# Minibinder design against an Agaricales anaphase-promoting complex subunit 5 domain-containing protein

The site posed a problem of mixed chemistry. Its largely helical surface interleaved acidic and basic side chains with amides and nonpolar groups, and a binder had to cover these without stranding charges. The target was an anaphase-promoting complex subunit 5 domain-containing protein from Agaricales, possibly a single domain, and the binder was an 89-residue minibinder. All structures and outcomes were computed by comparing predicted interfaces, and none was measured.

Target sequence: MSLNNLANALGTRFEQRGASNDLDEAISLHREALIFHPAPHPDRSRSLNNLAIALRTRFEQQGASNDLDEAILLHREALLLRPAPHPDRSSSLNNLANALGTRFEQQGASNDLDEAISLRREAILLRPVDHPLYSRLLTNLAIALRIRFDQGHLLHDLTEAISLYKRLLDFPVQDPNRSWSLKHLPSALKEHNALVGDHRDIVEGTNADAEGRSVM

Starting design: MTAKELIEKMQELIEEAGLTIQAEVFPKKMAKRMKEAEESEDDFPLARFLFDAENFINDYIEDRDPELAEELYDLINEFLEEEEEEEEE

Folding the sequences together gives this model.
């Protein structure tokens, strides 16, 4: 614990000095701190996440995909060390989902987007509905589903996203995620209706009516 | 306020809080989404832009400086309120 806090403080100090060499040094210090937290040390998952975030920061600065790949592996190990009902499991699920989303944007691999969607669903299930970030989790899942719909055009992804937008309408009017949903739900419904626009033509007069409702 | 102005204000707050590396990488990470949001008539590019901005706060800011994270979320909300006002007119 104290070594992890020292590594974070040293990393912050080096990052505040503003040179990319300082970030390389911060990553080295996080690796050293991790050596002192071998499994089953209770702070190991935190040290893994801190190193992963430092590597993702370097990826955003320098573009080296190896840093992003390593960060994803570290987030996975941290998540495995936080099985339910660990209080920080939902946070670890979101960290991994965000890293996979970044890699999807870089490389286009649909498996990363699929996994990110699964992880976001579990994160939602682990949070109580009255948690202050719950509506943000719903929004993030809806956006991820819309992104996947843009790639694969699977109607169920759009249908699920619309369902999430509708759930967001039940949140307080001051919730920015409710406001966001109100802004974007109409275009999602319009797109959905265009894709199933011939549904009415298919169901022409098929229901038995008032007279003949029992065919069996 | 434009998507560019939002990014610039957020970057300034991140730098003033002493998170210099995050302040350097944030505009670079957001550049593609910002351009897509400003050039498109569709609402979804704006949604992706805000999603990426919120994820940056969650991933790189919130654990280091929770008060800054709240300030950045408030700035995003201010941006959204201004967009609603423009559409009413």
């Amino acid at each position: 614990m104290s070594l992890n806090n020292l590594a974070n403080a040293l990393g912050t100090r080096f990052e505040q000095r503003g040179a990319s060499n300082d970030l390389d040094e911060a990553i080295s210090l996080h690796r050293e701190a991790l050596i002192f937290h071998p499994a089953p040390h209770p702070d190991r998952s935190r040290s893994l996440n801190n190193l992963a975030i430092a590597l993702r920061t370097r990826f955003e600065q320098q573009g080296a995909s190896n840093d992003l790949d390593e960060a994803i592996l570290l987030h996975r190990e941290a998540l495995l060390l936080r099985p339910a009902p660990h209080p920080d499991r939902s946070s670890s699920l979101n960290n991994l989902a965000n890293a996979l989303g970044t890699r999807f944007e870089q490389q286009g691999a649909s498996n990363d987007l699929d996994e990110a969607i699964s992880l976001r669903r579990e994160a939602i299930l682990l949070r109580p509905v009255d948690h202050p970030l719950y509506s943000r989790l719903l929004t993030n899942l809806a956006i991820a589903l819309r992104i996947r719909f843009d790639q694969g055009h699977l109607l169920h992804d759009l249908t699920e996203a619309i369902s999430l937008y509708k759930r967001l309408l039940d949140f307080p009017v001051q919730d920015p995620n409710r406001s966001w949903s109100l802004k974007h739900l109409p275009s999602a419904l319009k797109e959905h209706n265009a894709l199933v626009g011939d549904h009415r033509d298919i169901v022409e007069g098929t229901n038995a009516d008032a007279e003949g409702r029992s065919v069996m | 306020m434009t998507a560019k102005e939002l990014i610039e204000k957020m970057q300034e707050l991140i730098e003033e809080a002493g998170l210099t590396i995050q302040a350097e990488v944030f505009p670079k990470k957001m550049a593609k989404r910002m351009k897509e949001a400003e050039e498109s008539e569709d609402d979804f590019p704006l949604a992706r832009f805000l999603f990426d901005a919120e994820n940056f706060i969650n991933d790189y800011i919130e654990d280091r400086d929770p008060e800054l994270a709240e300030e950045l979320y408030d700035l995003i909300n201010e941006f959204l309120e201004e967009e609603e006002e423009e559409e009413e007119e």

1. R48Y/N55L changed two residues in binder helix 3. Arg48 had formed a salt bridge with target Glu105 and packed against Ile147, while Asn55 had touched target Asn98. Against the running best, initially the starting design, the variant likely lost on predicted binding. It could not be placed reliably, perhaps because tyrosine could not replace the charge pairing.

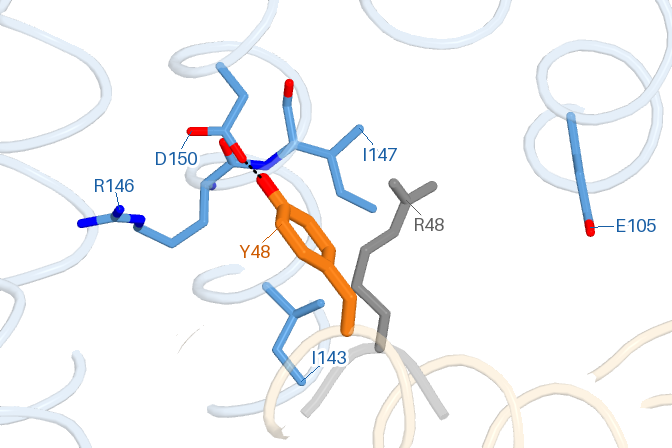
R48Y near target Glu105 and Ile147, with the old side chain gray, the new one orange and target residues blue. Only one of the repeated predictions is pictured each time, with dashes for its possible hydrogen bonds; the description keeps to bonds found in a majority of the models.

2. R33Q/R48L replaced both binder arginines paired with target Glu105. Recognition of the target was predicted to deteriorate. Again no dependable pose emerged, suggesting that Glu105 needed positive partners, although Arg48 was never changed alone.

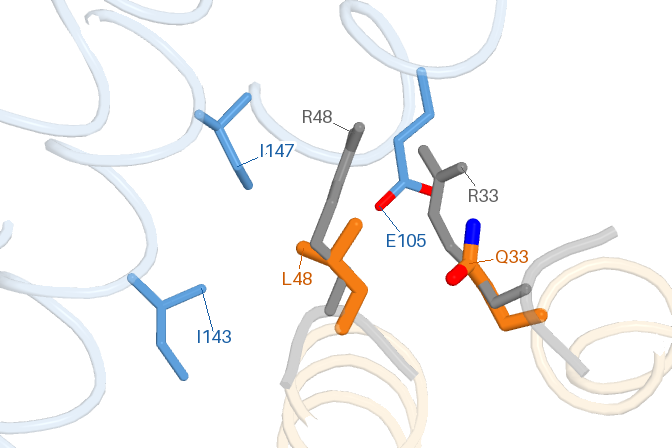
R33Q/R48L near target Glu105, Ile143 and Ile147.

3. F51Y/N77Q altered Phe51, which lay against target Asn140 and Ile143, and Asn77, which grazed target Pro176. Modelled affinity stayed about the same. Tyr51 added a hydrogen bond to target Arg120 and Gln77 packed against Pro176, but contacts lost with target Thr57, Glu60 and Gln61 may have offset these gains.

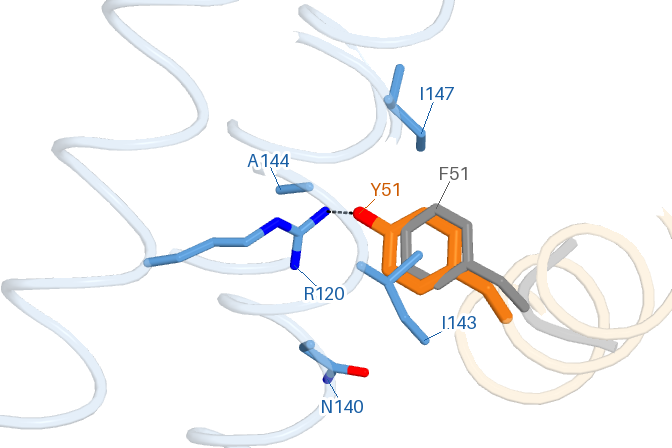
F51Y near target Arg120, Asn140 and Ile143.

4. I21P/N77D changed Ile21 in helix 2, resting on target Leu23, and Asn77 in helix 4, at the edge of target Pro176. The variant won on predicted binding and became the running best. Pro21 touched target Asn21 and Leu23, while Asp77 packed against Pro176 and formed a salt bridge with target Arg136. That charge pair was a plausible cause, though proline may have contributed.

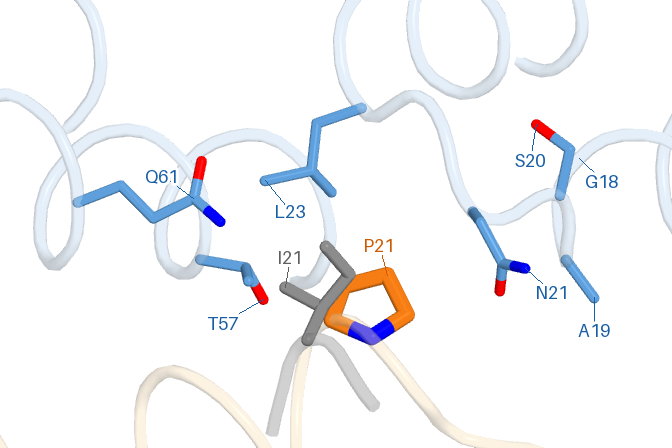
I21P near target Asn21 and Leu23.

5. P21I/Q22H restored isoleucine where Pro21 had touched target Asn21 and Leu23, and replaced Gln22, which brushed target Thr57. Recognition was predicted to continue essentially unaltered. Both new residues reached target Glu15, Ile21 through a backbone hydrogen bond, while binder Asn58 lost its bond to target Asn95. Proline thus appeared dispensable, at least alongside His22.

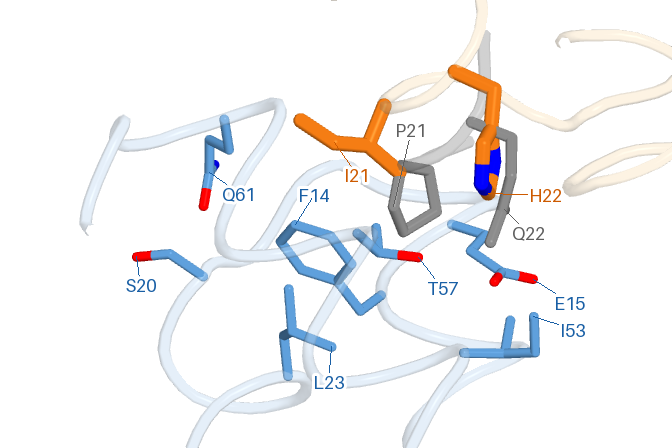
P21I/Q22H near target Phe14, Glu15, Thr57 and Gln61.

6. L80M/E84L changed helix 4, where Leu80 had packed against target Pro176 and Trp180, and Glu84 had hydrogen-bonded to target Ser179. Modelled affinity improved greatly, and the variant became the running best. Met80 kept both contacts, while Leu84 lay across target Ser179, Trp180 and Lys183. Covering the tryptophan ring and the lysine's hydrocarbon stem probably outweighed the lost hydrogen bond, though neither substitution was tested alone.

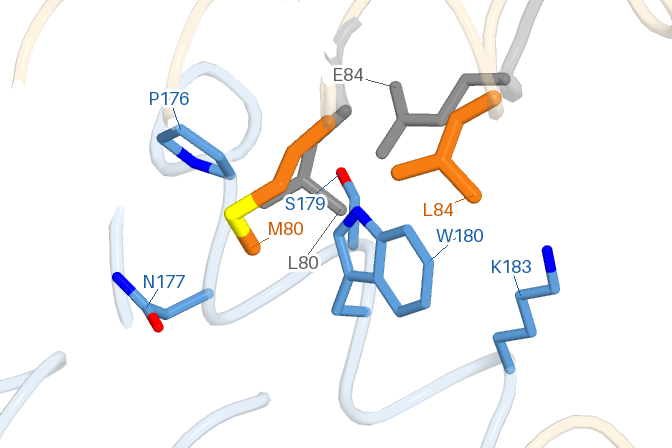
L80M/E84L near target Pro176, Ser179, Trp180 and Lys183.

7. T20V/E81L replaced two peripheral residues, Thr20 grazing target Asn21 and Glu81 grazing target Gln174 and Pro176. The variant roughly tied with the running best on predicted binding. Val20 met target Phe14 and Leu81 met Pro176, but extra nonpolar contact at the rim apparently added little.

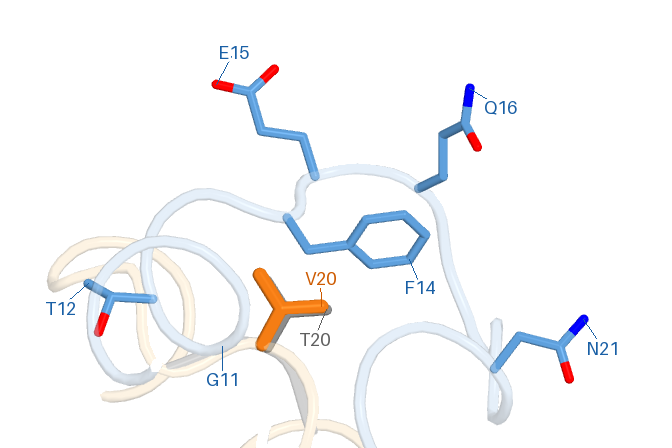
T20V near target Phe14 and Asn21.

8. P21I/F51M changed Pro21, beside target Asn21, and Phe51, which now spanned target Arg120, Asn140, Ile143 and Ile147. Recognition was predicted to deteriorate. Met51 kept only Asn140 and Ile143, suggesting that a broad ring filled this surface better. Ile21 touched target Phe14 and Thr57, but binder Gln22 and Val25 lost Thr57, which may also have mattered.

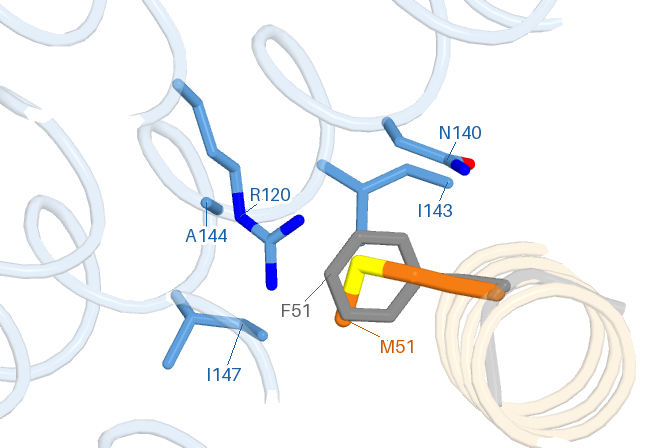
F51M near target Arg120, Asn140, Ile143 and Ile147.

9. P21I/E54N again replaced the proline next to target Asn21, along with Glu54, a salt-bridge partner of target Arg136. Modelled affinity weakened. The shorter, neutral Asn54 only skimmed Arg136 and target Asn140, so the missing charge was a likely cause. Ile21 moved to target Phe14 and Gly18, and helix 2 again lost contacts with Thr57.

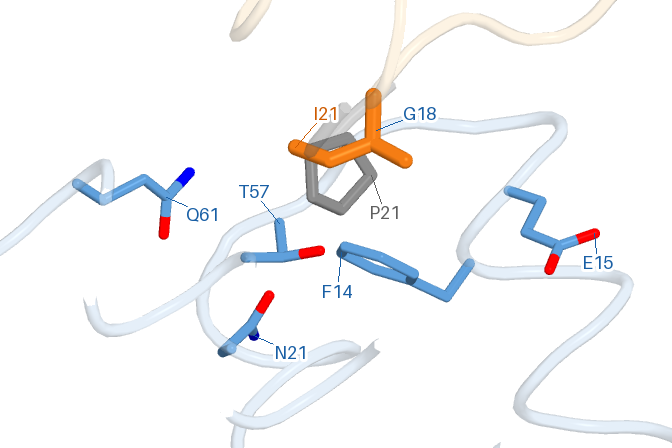
P21I near target Phe14, Gly18 and Asn21.

10. P21I/F44L paired the same reversion with a change to Phe44, which had rested on target Ile143 and Arg146. The variant fell far behind the running best on predicted binding. Ile21 touched target Phe14, and Leu44 abandoned both former partners for target Asp150. Because the other variants carrying P21I had suffered less, losing the aromatic ring probably explained much of the drop.

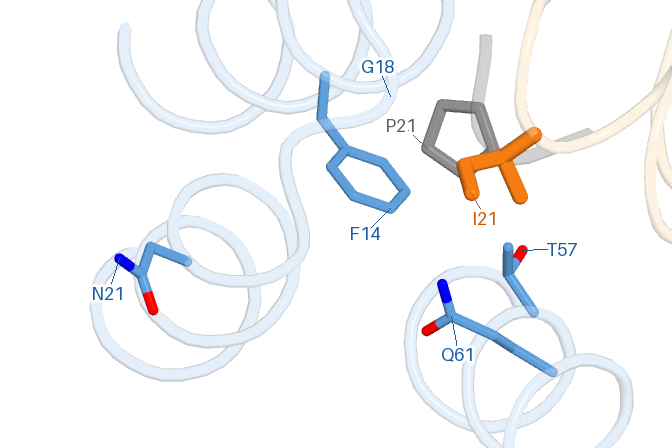
P21I near target Phe14 and Asn21.

11. Q22H/N58D replaced two hydrogen-bonding amides, Gln22 at target Thr57 and Asn58 at target Asn95. Recognition was predicted to worsen. His22 made only glancing contacts, Asp58 switched to target Asn98, and binder Val25 and Tyr60 lost Thr57. The original amides may have fitted these neutral polar partners better, although His22 had been tolerated alongside Ile21.

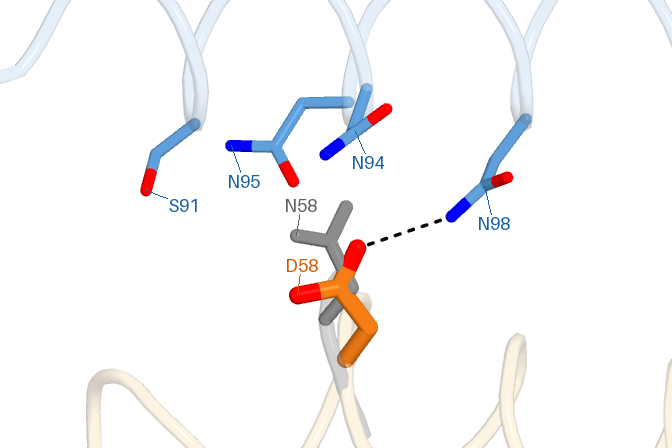
N58D near target Asn95 and Asn98.

12. K29D/L84F changed Lys29, which had paired with target Glu60, and Leu84, which covered target Ser179, Trp180 and Lys183. Modelled affinity weakened sharply. Asp29 put a negative charge beside Glu60, plausibly turning attraction into repulsion. Phe84 kept the same partners as leucine, so any cost of its bulk remained uncertain.

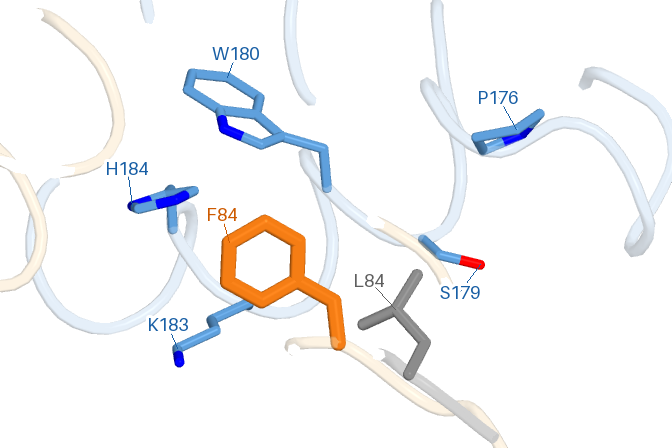
L84F near target Ser179, Trp180 and Lys183.

13. L50Y/F51L altered Leu50, against target Trp180, and Phe51, across target Arg120, Asn140, Ile143 and Ile147. The variant lost heavily to the running best on predicted binding. Tyr50 found no stable partner, and Leu51, like methionine earlier, gave up Arg120 and Ile147. Packing had probably suffered at both positions.

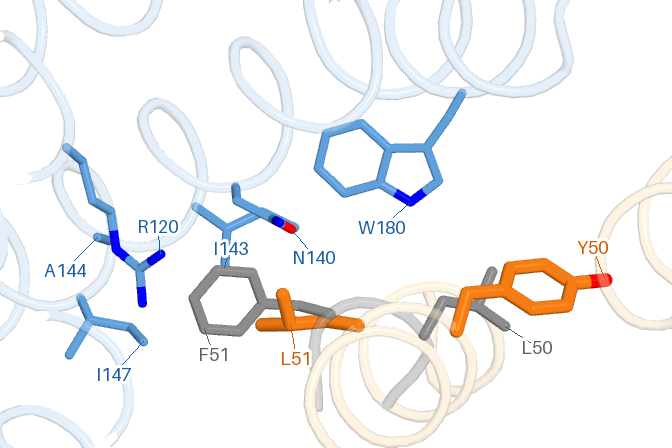
L50Y/F51L near target Arg120, Ile143, Ile147 and Trp180.

14. D77W/M80L replaced Asp77, paired with target Arg136 and touching Pro176, and Met80, against target Pro176 and Trp180. Recognition was predicted to deteriorate greatly. Trp77 kept only Pro176, and although Leu80 retained methionine's partners, binder Leu84 lost Trp180. Both the missing salt bridge and poorer helix 4 packing could have contributed.

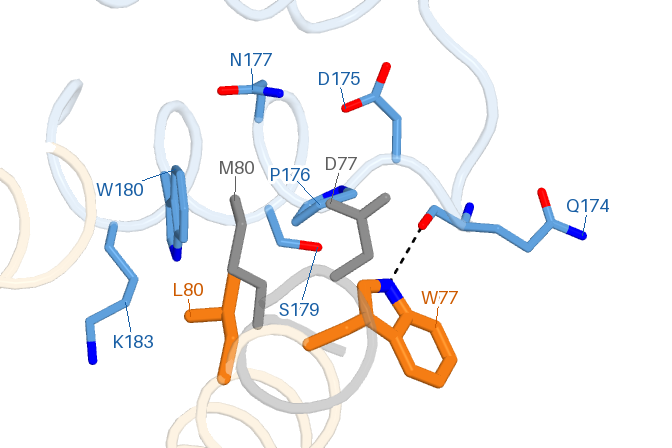
D77W/M80L near target Pro176 and Trp180.

15. L50W/Y73F changed Leu50, on target Trp180, and Tyr73, on target Arg136. Modelled affinity dropped steeply. Trp50 reached target Thr139 and Asn177 as well as Trp180, and Phe73 stayed on Arg136, so local contacts did not explain the result. Bulk may have unsettled the fit, since binder Gln22 and Asn58 lost their hydrogen bonds.

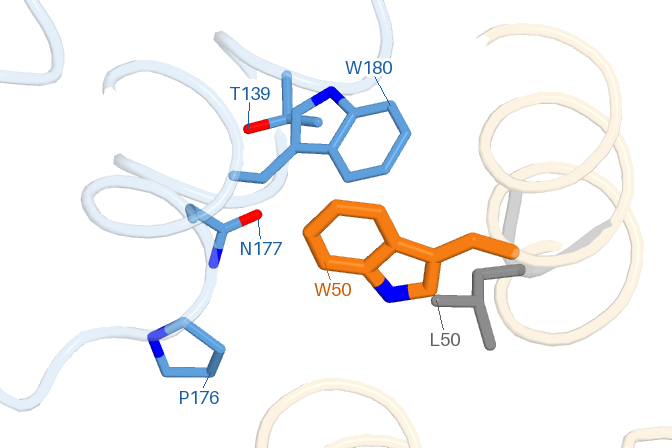
L50W near target Thr139, Asn177 and Trp180.

16. L50E/L84A replaced two binder leucines that both touched target Trp180. The variant trailed the running best by a wide margin on predicted binding. No credible pose was found, probably because a carboxylate and a small methyl group left the tryptophan poorly covered.

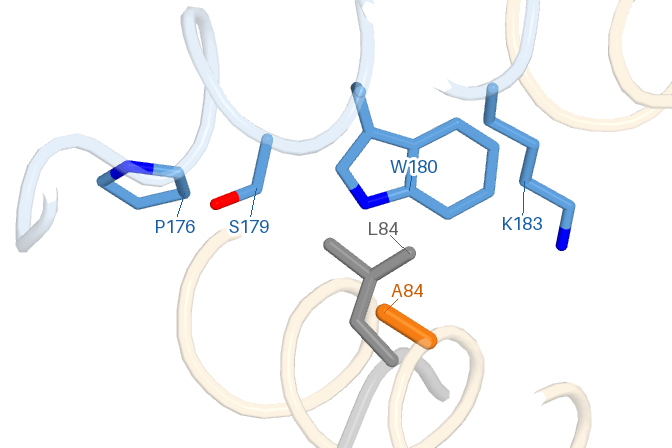
L84A, laid onto the earlier design's pose, near target Ser179, Trp180 and Lys183.

17. D77A/L84K changed Asp77, partner to target Arg136, and Leu84, on target Ser179, Trp180 and Lys183. Recognition was predicted to decline markedly. Ala77 merely brushed target Pro176, while Lys84 left its patch to hydrogen-bond with the backbone of target Val173. One polar contact apparently could not replace both a salt bridge and nonpolar packing.

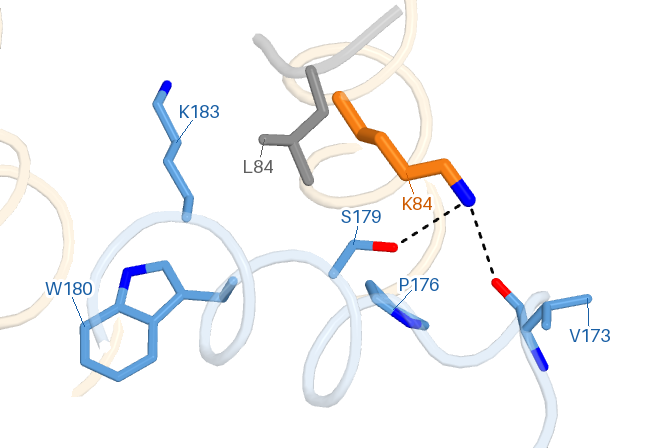
L84K near target Val173, Trp180 and Lys183.

18. F44E/A47F altered Phe44, against target Ile143 and Arg146, and Ala47, against target Ile143 and His184. Modelled affinity weakened greatly. The binder shifted, with Glu44 hydrogen-bonding to His184, Phe47 meeting target Ser179 and Trp180, and binder Arg33 losing target Glu105. Removing one ring and crowding in another probably disrupted the seating of helix 3.

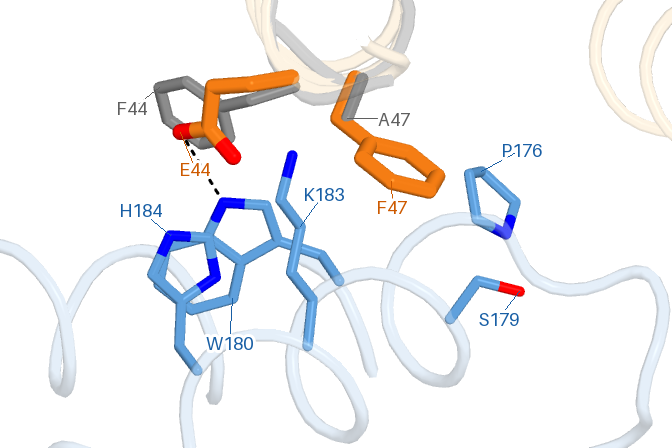
F44E/A47F, with the old binder laid onto the new pose, near target Ser179, Trp180 and His184.

The best design overall was variant 6, carrying I21P/N77D/L80M/E84L. Its predicted binding far exceeded that of the start, and its interface was modelled with confidence.

Final design: MTAKELIEKMQELIEEAGLTPQAEVFPKKMAKRMKEAEESEDDFPLARFLFDAENFINDYIEDRDPELAEELYDLIDEFMEEELEEEEE

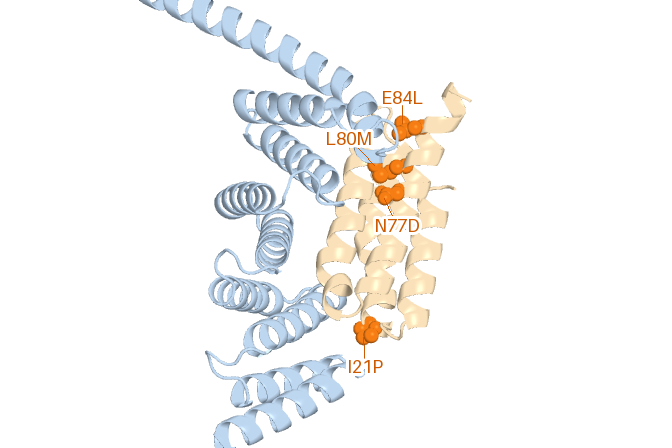
The whole final complex, with the target pale blue, the binder pale orange and side chains that differ from the start as orange spheres.

Although paired substitutions left individual contributions uncertain, the predictions favored nonpolar cover for target Trp180, supplied by binder Leu50, Met80 and Leu84. Along target Ile143 and Ile147, they favored aromatic rings at binder positions 44 and 51, with a small residue at 47. They also favored matched charges: binder Arg33 and Arg48 at target Glu105, Lys29 at target Glu60, and Glu54 and Asp77 at target Arg136. Extra nonpolar contact from binder positions 20 and 81 offered little. The changes to avoid, on these predictions, were large rings at binder positions 47 and 50, charged or very small residues at 84, an acid facing target Glu60, and removal of these salt bridges.